The binder covers a largely nonpolar patch on a CHAP domain-containing protein from Spirosoma telluris, where a proline-rich loop runs beside a short helical stretch. The binder itself is a helical minibinder of 65 residues. All structures and outcomes described here are computational predictions, and none has been measured.

Target sequence: MASWAVGTAVIKINGSISKKQYGEGACASHVHAALHAAGIHIIPPASQDAKDYGPSLLMAGFQDKGPLKEGSWVAGDVVVFPKVSGHPHGHVAIYDGVHWVSDFVQPTILANRHDYKGSSYIVYRKD

Starting binder sequence: QRLGFKSVDEAIDFALANPAILKEVLREMGSNPDPKDEVIRTFLKQFSPKDQADFVARLKRVAAQ

Here is the predicted structure of the unmutated complex.
Amino acid sequence: MASWAVGTAVIKINGSISKKQYGEGACASHVHAALHAAGIHIIPPASQDAKDYGPSLLMAGFQDKGPLKEGSWVAGDVVVFPKVSGHPHGHVAIYDGVHWVSDFVQPTILANRHDYKGSSYIVYRKD
Amino acid sequence: QRLGFKSVDEAIDFALANPAILKEVLREMGSNPDPKDEVIRTFLKQFSPKDQADFVARLKRVAAQ
């Protein structure tokens, strides 16, 4: 139920988020804005790195669902990737029911298929 | 009931040792107080200086009630 509200807010945000919120290197900032719009308060890490978002999500009532595969995702799910070579800040995206959305609409759960291939990730869900 | 913390780590240690106080502080900050202590510690240590100051101020106030 809460996941549907988050997914709905992400869809609505496409038309209402200031373009400033889509600034460079802003996957975490975008996901934070989407959660805020859904009424979910997150205290972000001081680093503002996507890789560090796990504790903030858990403290906001999300649960660690592990590396859920396609078919098991629901709208409002948040994925967190650790740092990988070439991406020292990690990556974070939120599922709208069709696509994972970060600072762009991703074709797959991987923000970059080559760079993130085989990387670990954790899907978080707020029930 | 004099709460003077020498460091943020000391405030975190006090909070984890006083779960009822910590739960109320986290609830005020919009957080769900259900996770394990290690998750809570990592979360608090990742705070910006502004959020640390806010946390410490709330901790002192709630502890004094």
């Amino acid at each position: 139920m809460a996941s549907w509200a988050v997914g709905t807010a992400v869809i609505k945000i496409n038309g209402s988020i200031s373009k400033k919120q889509y600034g460079e290197g802003a996957c975490a900032s975008h996901v934070h804005a989407a959660l805020h719009a859904a009424g979910i308060h997150i205290i972000p890490p001081a680093s503002q790195d996507a890789k560090d978002y796990g504790p903030s999500l858990l403290m906001a009532g999300f649960q660690d669902k592990g590396p859920l595969k396609e078919g098991s995702w629901v709208a409002g799910d948040v994925v967190v990737f650790p740092k990988v070579s070439g991406h020292p800040h990690g990556h974070v995206a939120i599922y709208d029911g069709v696509h994972w959305v970060s600072d762009f609409v991703q074709p797959t759960i991987l923000a970059n298929r080559h760079d993130y291939k085989g990387s670990s990730y954790i899907v978080y869900r707020k029930d | 009931q004099r709460l003077g913390f020498k460091s943020v780590d000391e405030a975190i240690d006090f909070a984890l040792a006083n779960p009822a106080i910590l739960k109320e502080v986290l609830r005020e900050m919009g957080s769900n107080p259900d996770p394990k202590d290690e998750v809570i510690r990592t979360f608090l240590k990742q705070f910006s200086p502004k959020d640390q100051a806010d946390f410490v101020a709330r901790l002192k106030r709630v502890a004094a009630q």

The target's loop presents I43, P45 and A46, and its helical stretch D52, P55, S56, L58 and M59. The binder meets them with its second and third helices and the adjoining loops. Each mutant is compared with the parent, the best design up to that point.

The modeled complex suggests that S31V+N32E+T42S loosens binding. In the parent, loop residue S31 rests against the target's M59, N32 forms a backbone hydrogen bond with that methionine, and T42 in the third helix meets the target's P55. The mutant has no reliable placement, so the loss cannot be traced to one substitution.

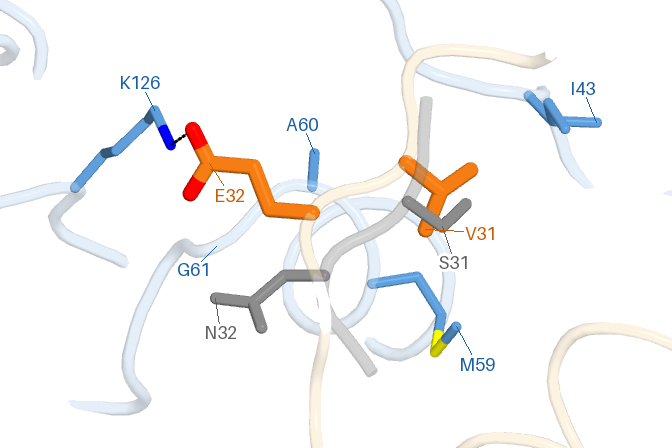
S31V and N32E near the target's I43, M59 and G61, with old side chains in gray, new ones in orange and target residues in blue. The close-ups each come from a single predicted structure, whose polar contacts are dashed; the text follows the consensus of the predictions, so the two can differ.

S31L+V39A+D51Y is predicted to stabilize the complex, and this mutant becomes the parent. L31 reaches the target's I43, as does Y51 from the fourth helix, where aspartate only grazed it. The shorter A39 gives up a firm contact with the target's L58, and binder L26 loses M59. Covering an isoleucine with larger, less polar side chains plausibly outweighs these losses, although the three contributions are not separated.

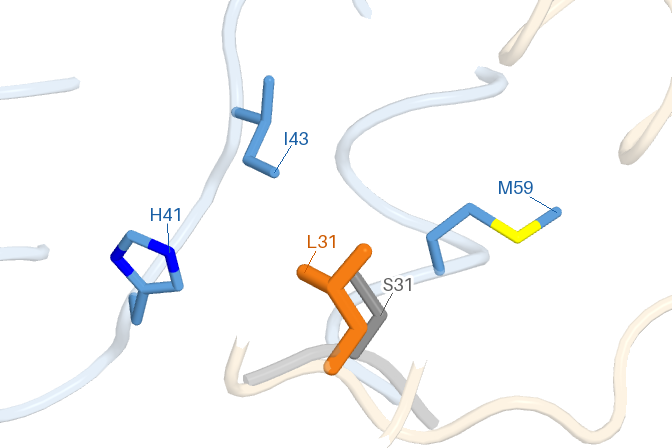
S31L with the target's H41, I43 and M59.

The affinity of F47Y is estimated to be far below the parent's. F47, in the loop after the third helix, lies against the target's I43, whereas the mutant finds no dependable pose. The added hydroxyl may be too bulky or too polar for this spot.

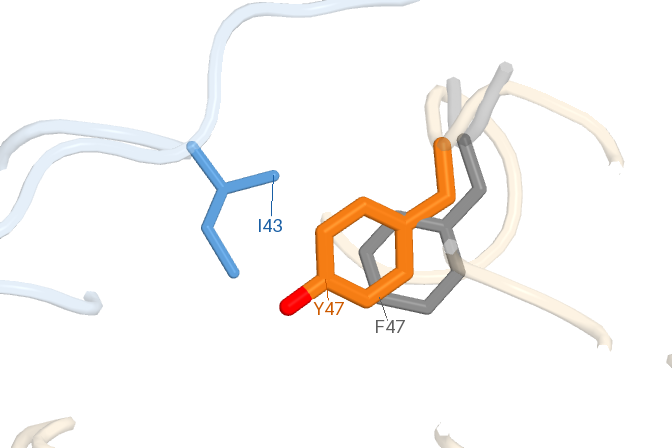
F47Y beside the target's I43.

Introducing P35V raises the predicted affinity, and the substitution is kept. Proline in this binder loop touches the target's M59; valine touches L58 as well. Binder L26 and N32 also settle against M59, while M29 loses its hydrogen bond to the target's H41 and most of its contact with I43. Freeing the backbone from the proline ring may let the loop fit the target's helix more closely.

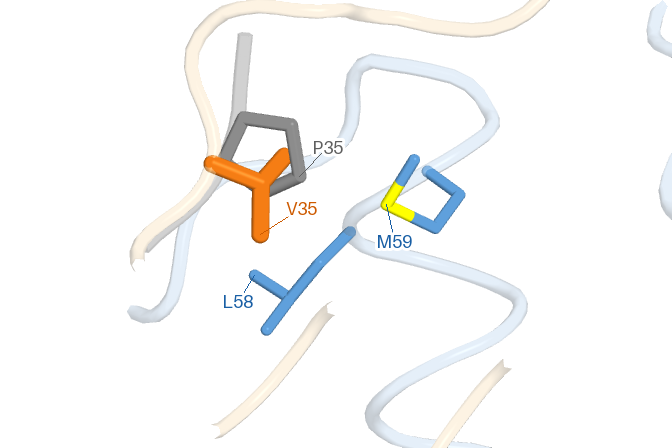
P35V with the target's L58 and M59.

In the model, F43Y engages the target much less strongly than the parent does. From the third helix, binder F43 spans the target's I43, P55, S56 and M59, at the center of the patch. The mutant cannot be placed with confidence, perhaps because so enclosed a site offers a hydroxyl neither room nor a partner.

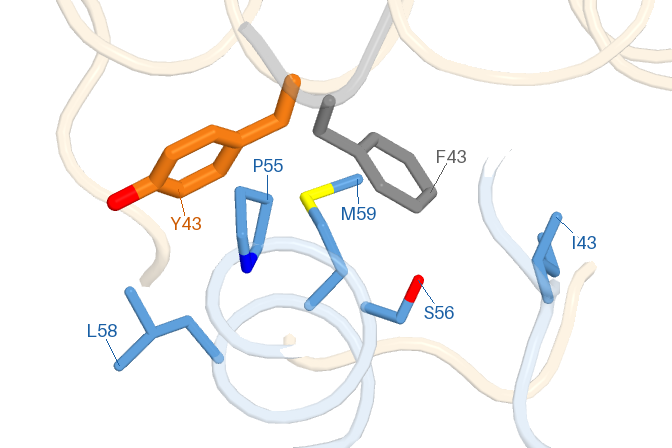
F43Y among the target's I43, P55, S56, L58 and M59.

Modeling indicates that L31V greatly loosens binding. L31 by now bridges the target's I43 and M59, and no convincing complex forms with valine. Valine is also hydrophobic, but it is shorter and branches next to the backbone, which may limit its reach and strain the loop.

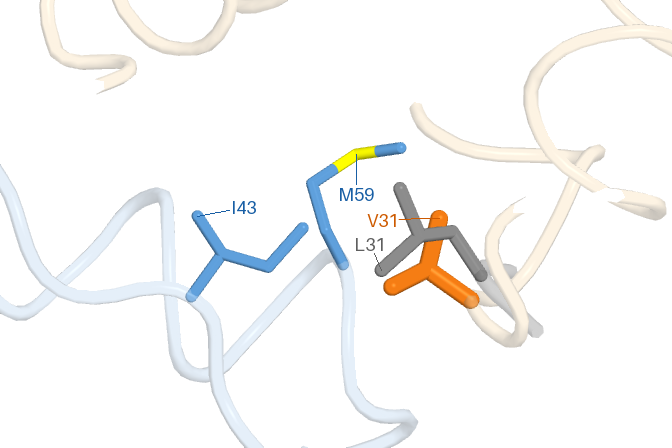
L31V, laid onto the parent's pose, with the target's I43 and M59.

F47Y, now made in the parent carrying V35, is predicted to destabilize the complex severely. The phenylalanine's contact with the target's I43 again gives way to an uncertain pose, so the altered loop does not appear to make tyrosine more acceptable.

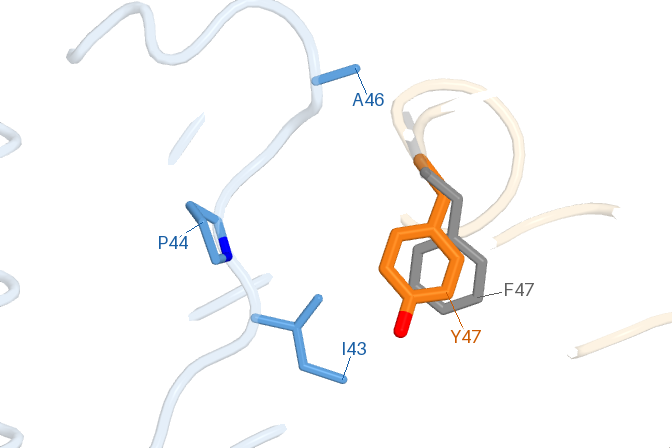
F47Y near the target's I43, P44 and A46.

For M29R+F43E+Q46H, the estimated affinity is far lower than the parent's, with no settled binding mode. Binder M29 only brushes the target's I43, but Q46 in the third helix lies against P45 and hydrogen bonds to the backbones of A46 and D52. Placing a carboxylate at the nonpolar site of F43 is probably costly, though the other substitutions may contribute.

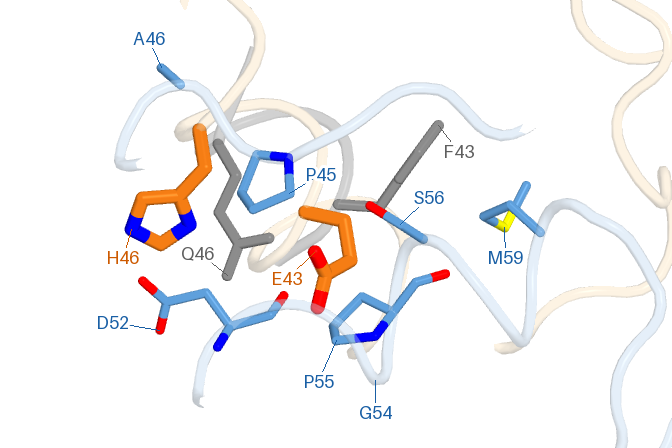
F43E and Q46H, laid onto the parent's pose, with target residues including P45, A46, D52, P55 and M59.

Introducing F47L raises the computed affinity, giving a new parent. Leucine makes only light contact with the target's I43, P44 and A46, in place of the ring's firmer contact with I43, and neighboring Q46 gains a close contact with the target's D52. A smaller nonpolar side chain may let this end of the helix seat better, which would also fit the result with the larger tyrosine.

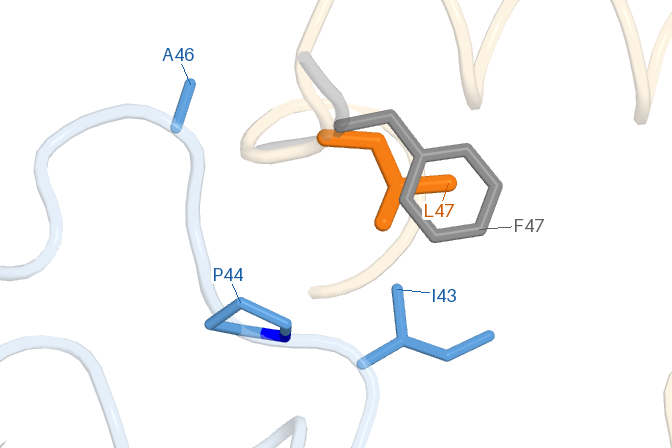
F47L with the target's I43, P44 and A46.

L31A is expected to engage the target less strongly than the parent. Alanine still touches the target's M59 but no longer reaches I43. This single substitution supports the inference that leucine is useful because it spans both.

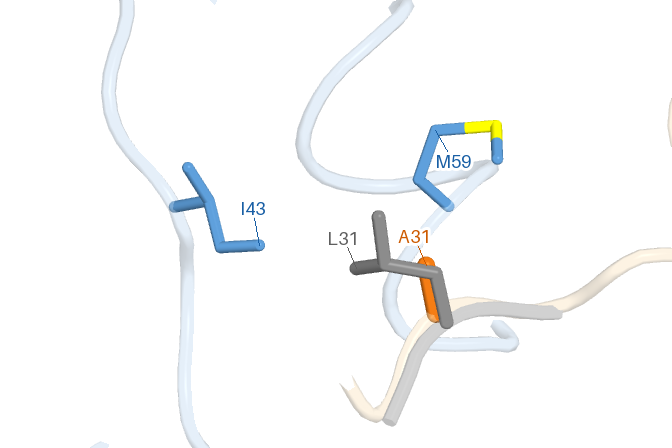
L31A with the target's I43 and M59.

The modeled complex suggests that D13E leaves binding about the same, and the parent is retained. Neither side chain at this first-helix position makes lasting contact with the target, and the charge is conserved.

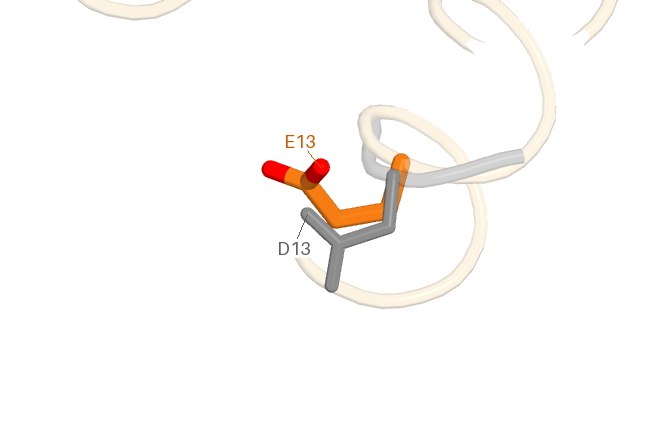
D13E, with no target residue close enough to be drawn.

The predicted outcome of F43Y+Q46T+L47N is a greatly destabilized complex, with no trustworthy pose. Threonine is likely too short to reach the target's D52 as glutamine does, and asparagine brings a polar group near the target's I43. F43Y alone is already very damaging in an earlier parent, so little can be concluded about the other two.

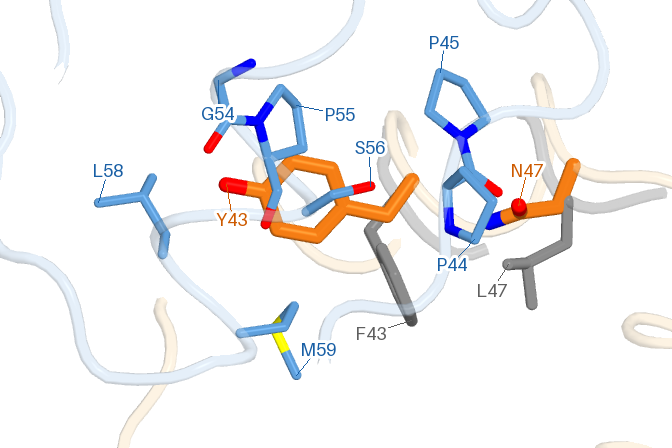
F43Y and L47N, laid onto the parent's pose, with target residues including P44, P45, P55 and M59.

The affinity of L31H+N32E+I40M is estimated to fall far below the parent's. All three original residues, including I40 in the third helix, touch the target's M59, and the mutant's position is unresolved. Histidine and glutamate may make a poor cover for methionine, but no substitution is isolated.

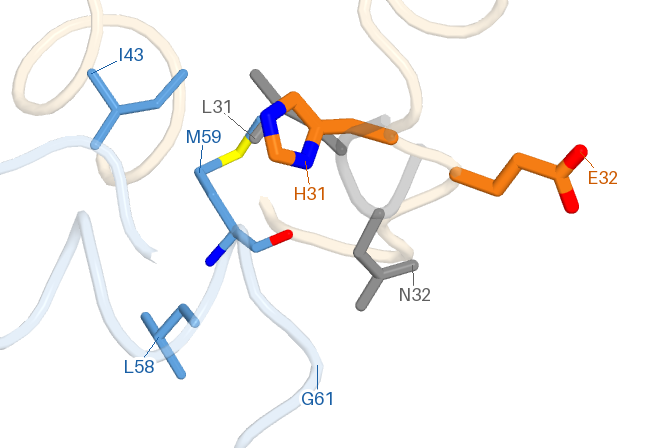
L31H and N32E with the target's I43, L58, M59 and G61.

Introducing L26I keeps the predicted affinity roughly level, and it is not carried forward. Either isomer reaches the target's M59 from the second helix. Binder N32 gains contact with the target's G61 while Q46 loses its close contact with D52, shifts that may offset each other.

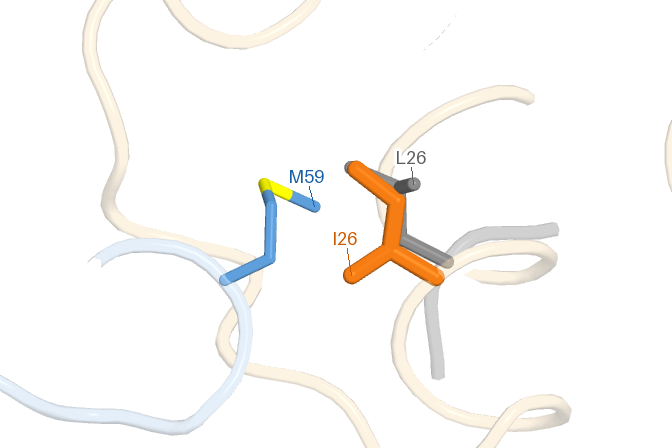
L26I beside the target's M59.

L31I+F43R+Y51Q is modeled to engage the target far less strongly than the parent. The substitutions replace residues that all touch the target's I43, and no clear pose remains. Arginine would bring charge into the center of the patch, isoleucine branches early as valine does, and glutamine removes an aromatic face; any of these could matter.

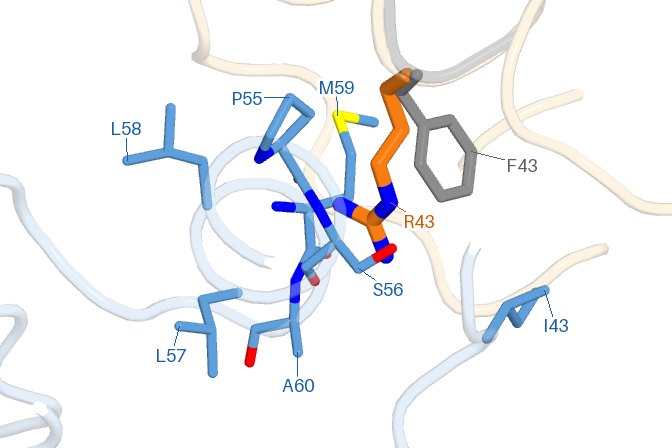
F43R, laid onto the parent's pose, with target residues including I43, P55, S56 and M59.

According to the model, F43M loosens binding sharply. Methionine keeps the target's P55 and M59 but loses I43 and S56, and binder Q46 lies less closely against D52. Hydrophobicity alone therefore seems insufficient here: the site appears to need the broad, rigid ring of phenylalanine.

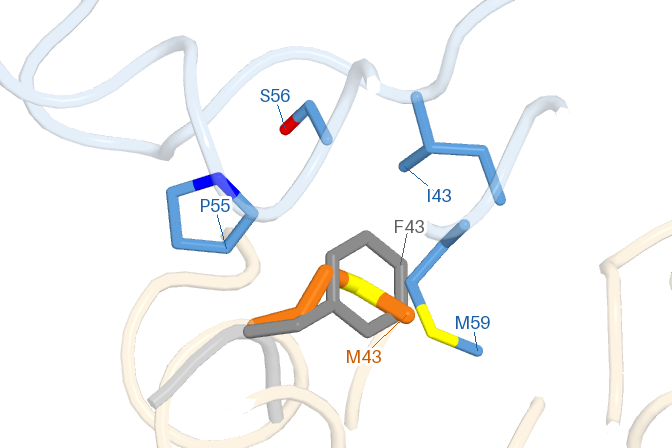
F43M with the target's I43, P55, S56 and M59.

L31P is predicted to destabilize the complex greatly. The parent's bridge between the target's I43 and M59 is replaced by a pose too uncertain to interpret. Proline lacks leucine's reach and restricts the backbone, possibly disturbing the adjacent hydrogen bond from N32 to M59.

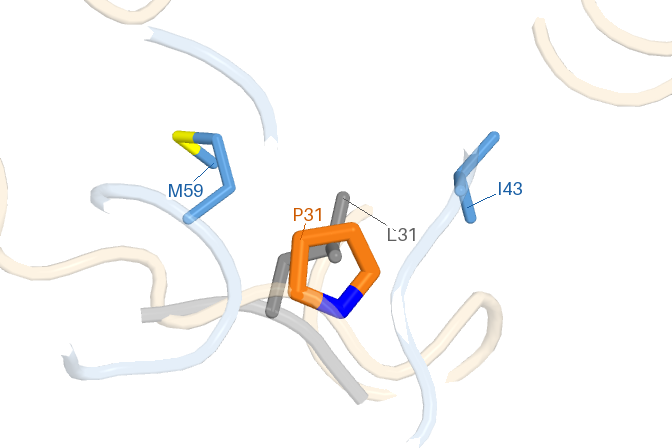
L31P with the target's I43 and M59.

The best design overall carries S31L+P35V+V39A+F47L+D51Y. It is predicted to bind far better than the starting binder, with a confidently modeled interface.

Final binder sequence: QRLGFKSVDEAIDFALANPAILKEVLREMGLNPDVKDEAIRTFLKQLSPKYQADFVARLKRVAAQ

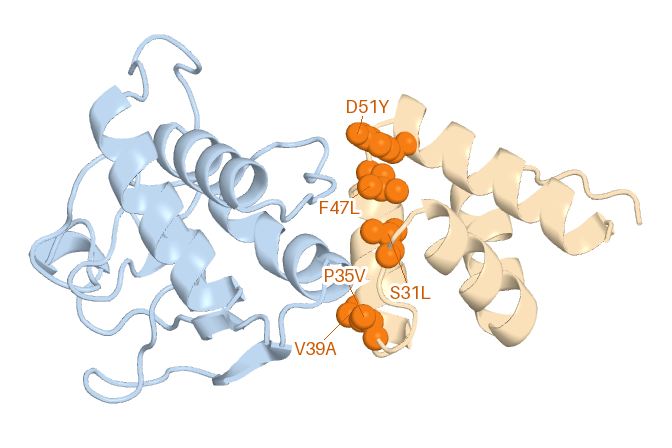
The final complex, with the target in pale blue, the binder in pale orange and side chains that differ from the start as orange spheres.

For this target, the predictions favor a closely fitted nonpolar cover over I43, P55, L58 and M59. The binder's side of the interface rests on phenylalanine at position 43 and leucine at 31, each touching both the target's I43 and M59. Valine is preferred to proline at 35, leucine to an aromatic ring at 47, and either leucine or isoleucine serves at 26. The best design also holds I40 against the target's M59, T42 against P55 and Y51 against I43, with hydrogen bonds from N32 and Q46 to the target backbone, although none of these is tested alone. The predictions disfavor tyrosine at binder positions 43 and 47, methionine and probably charged residues at 43, and short, early-branching or backbone-restricting side chains at 31.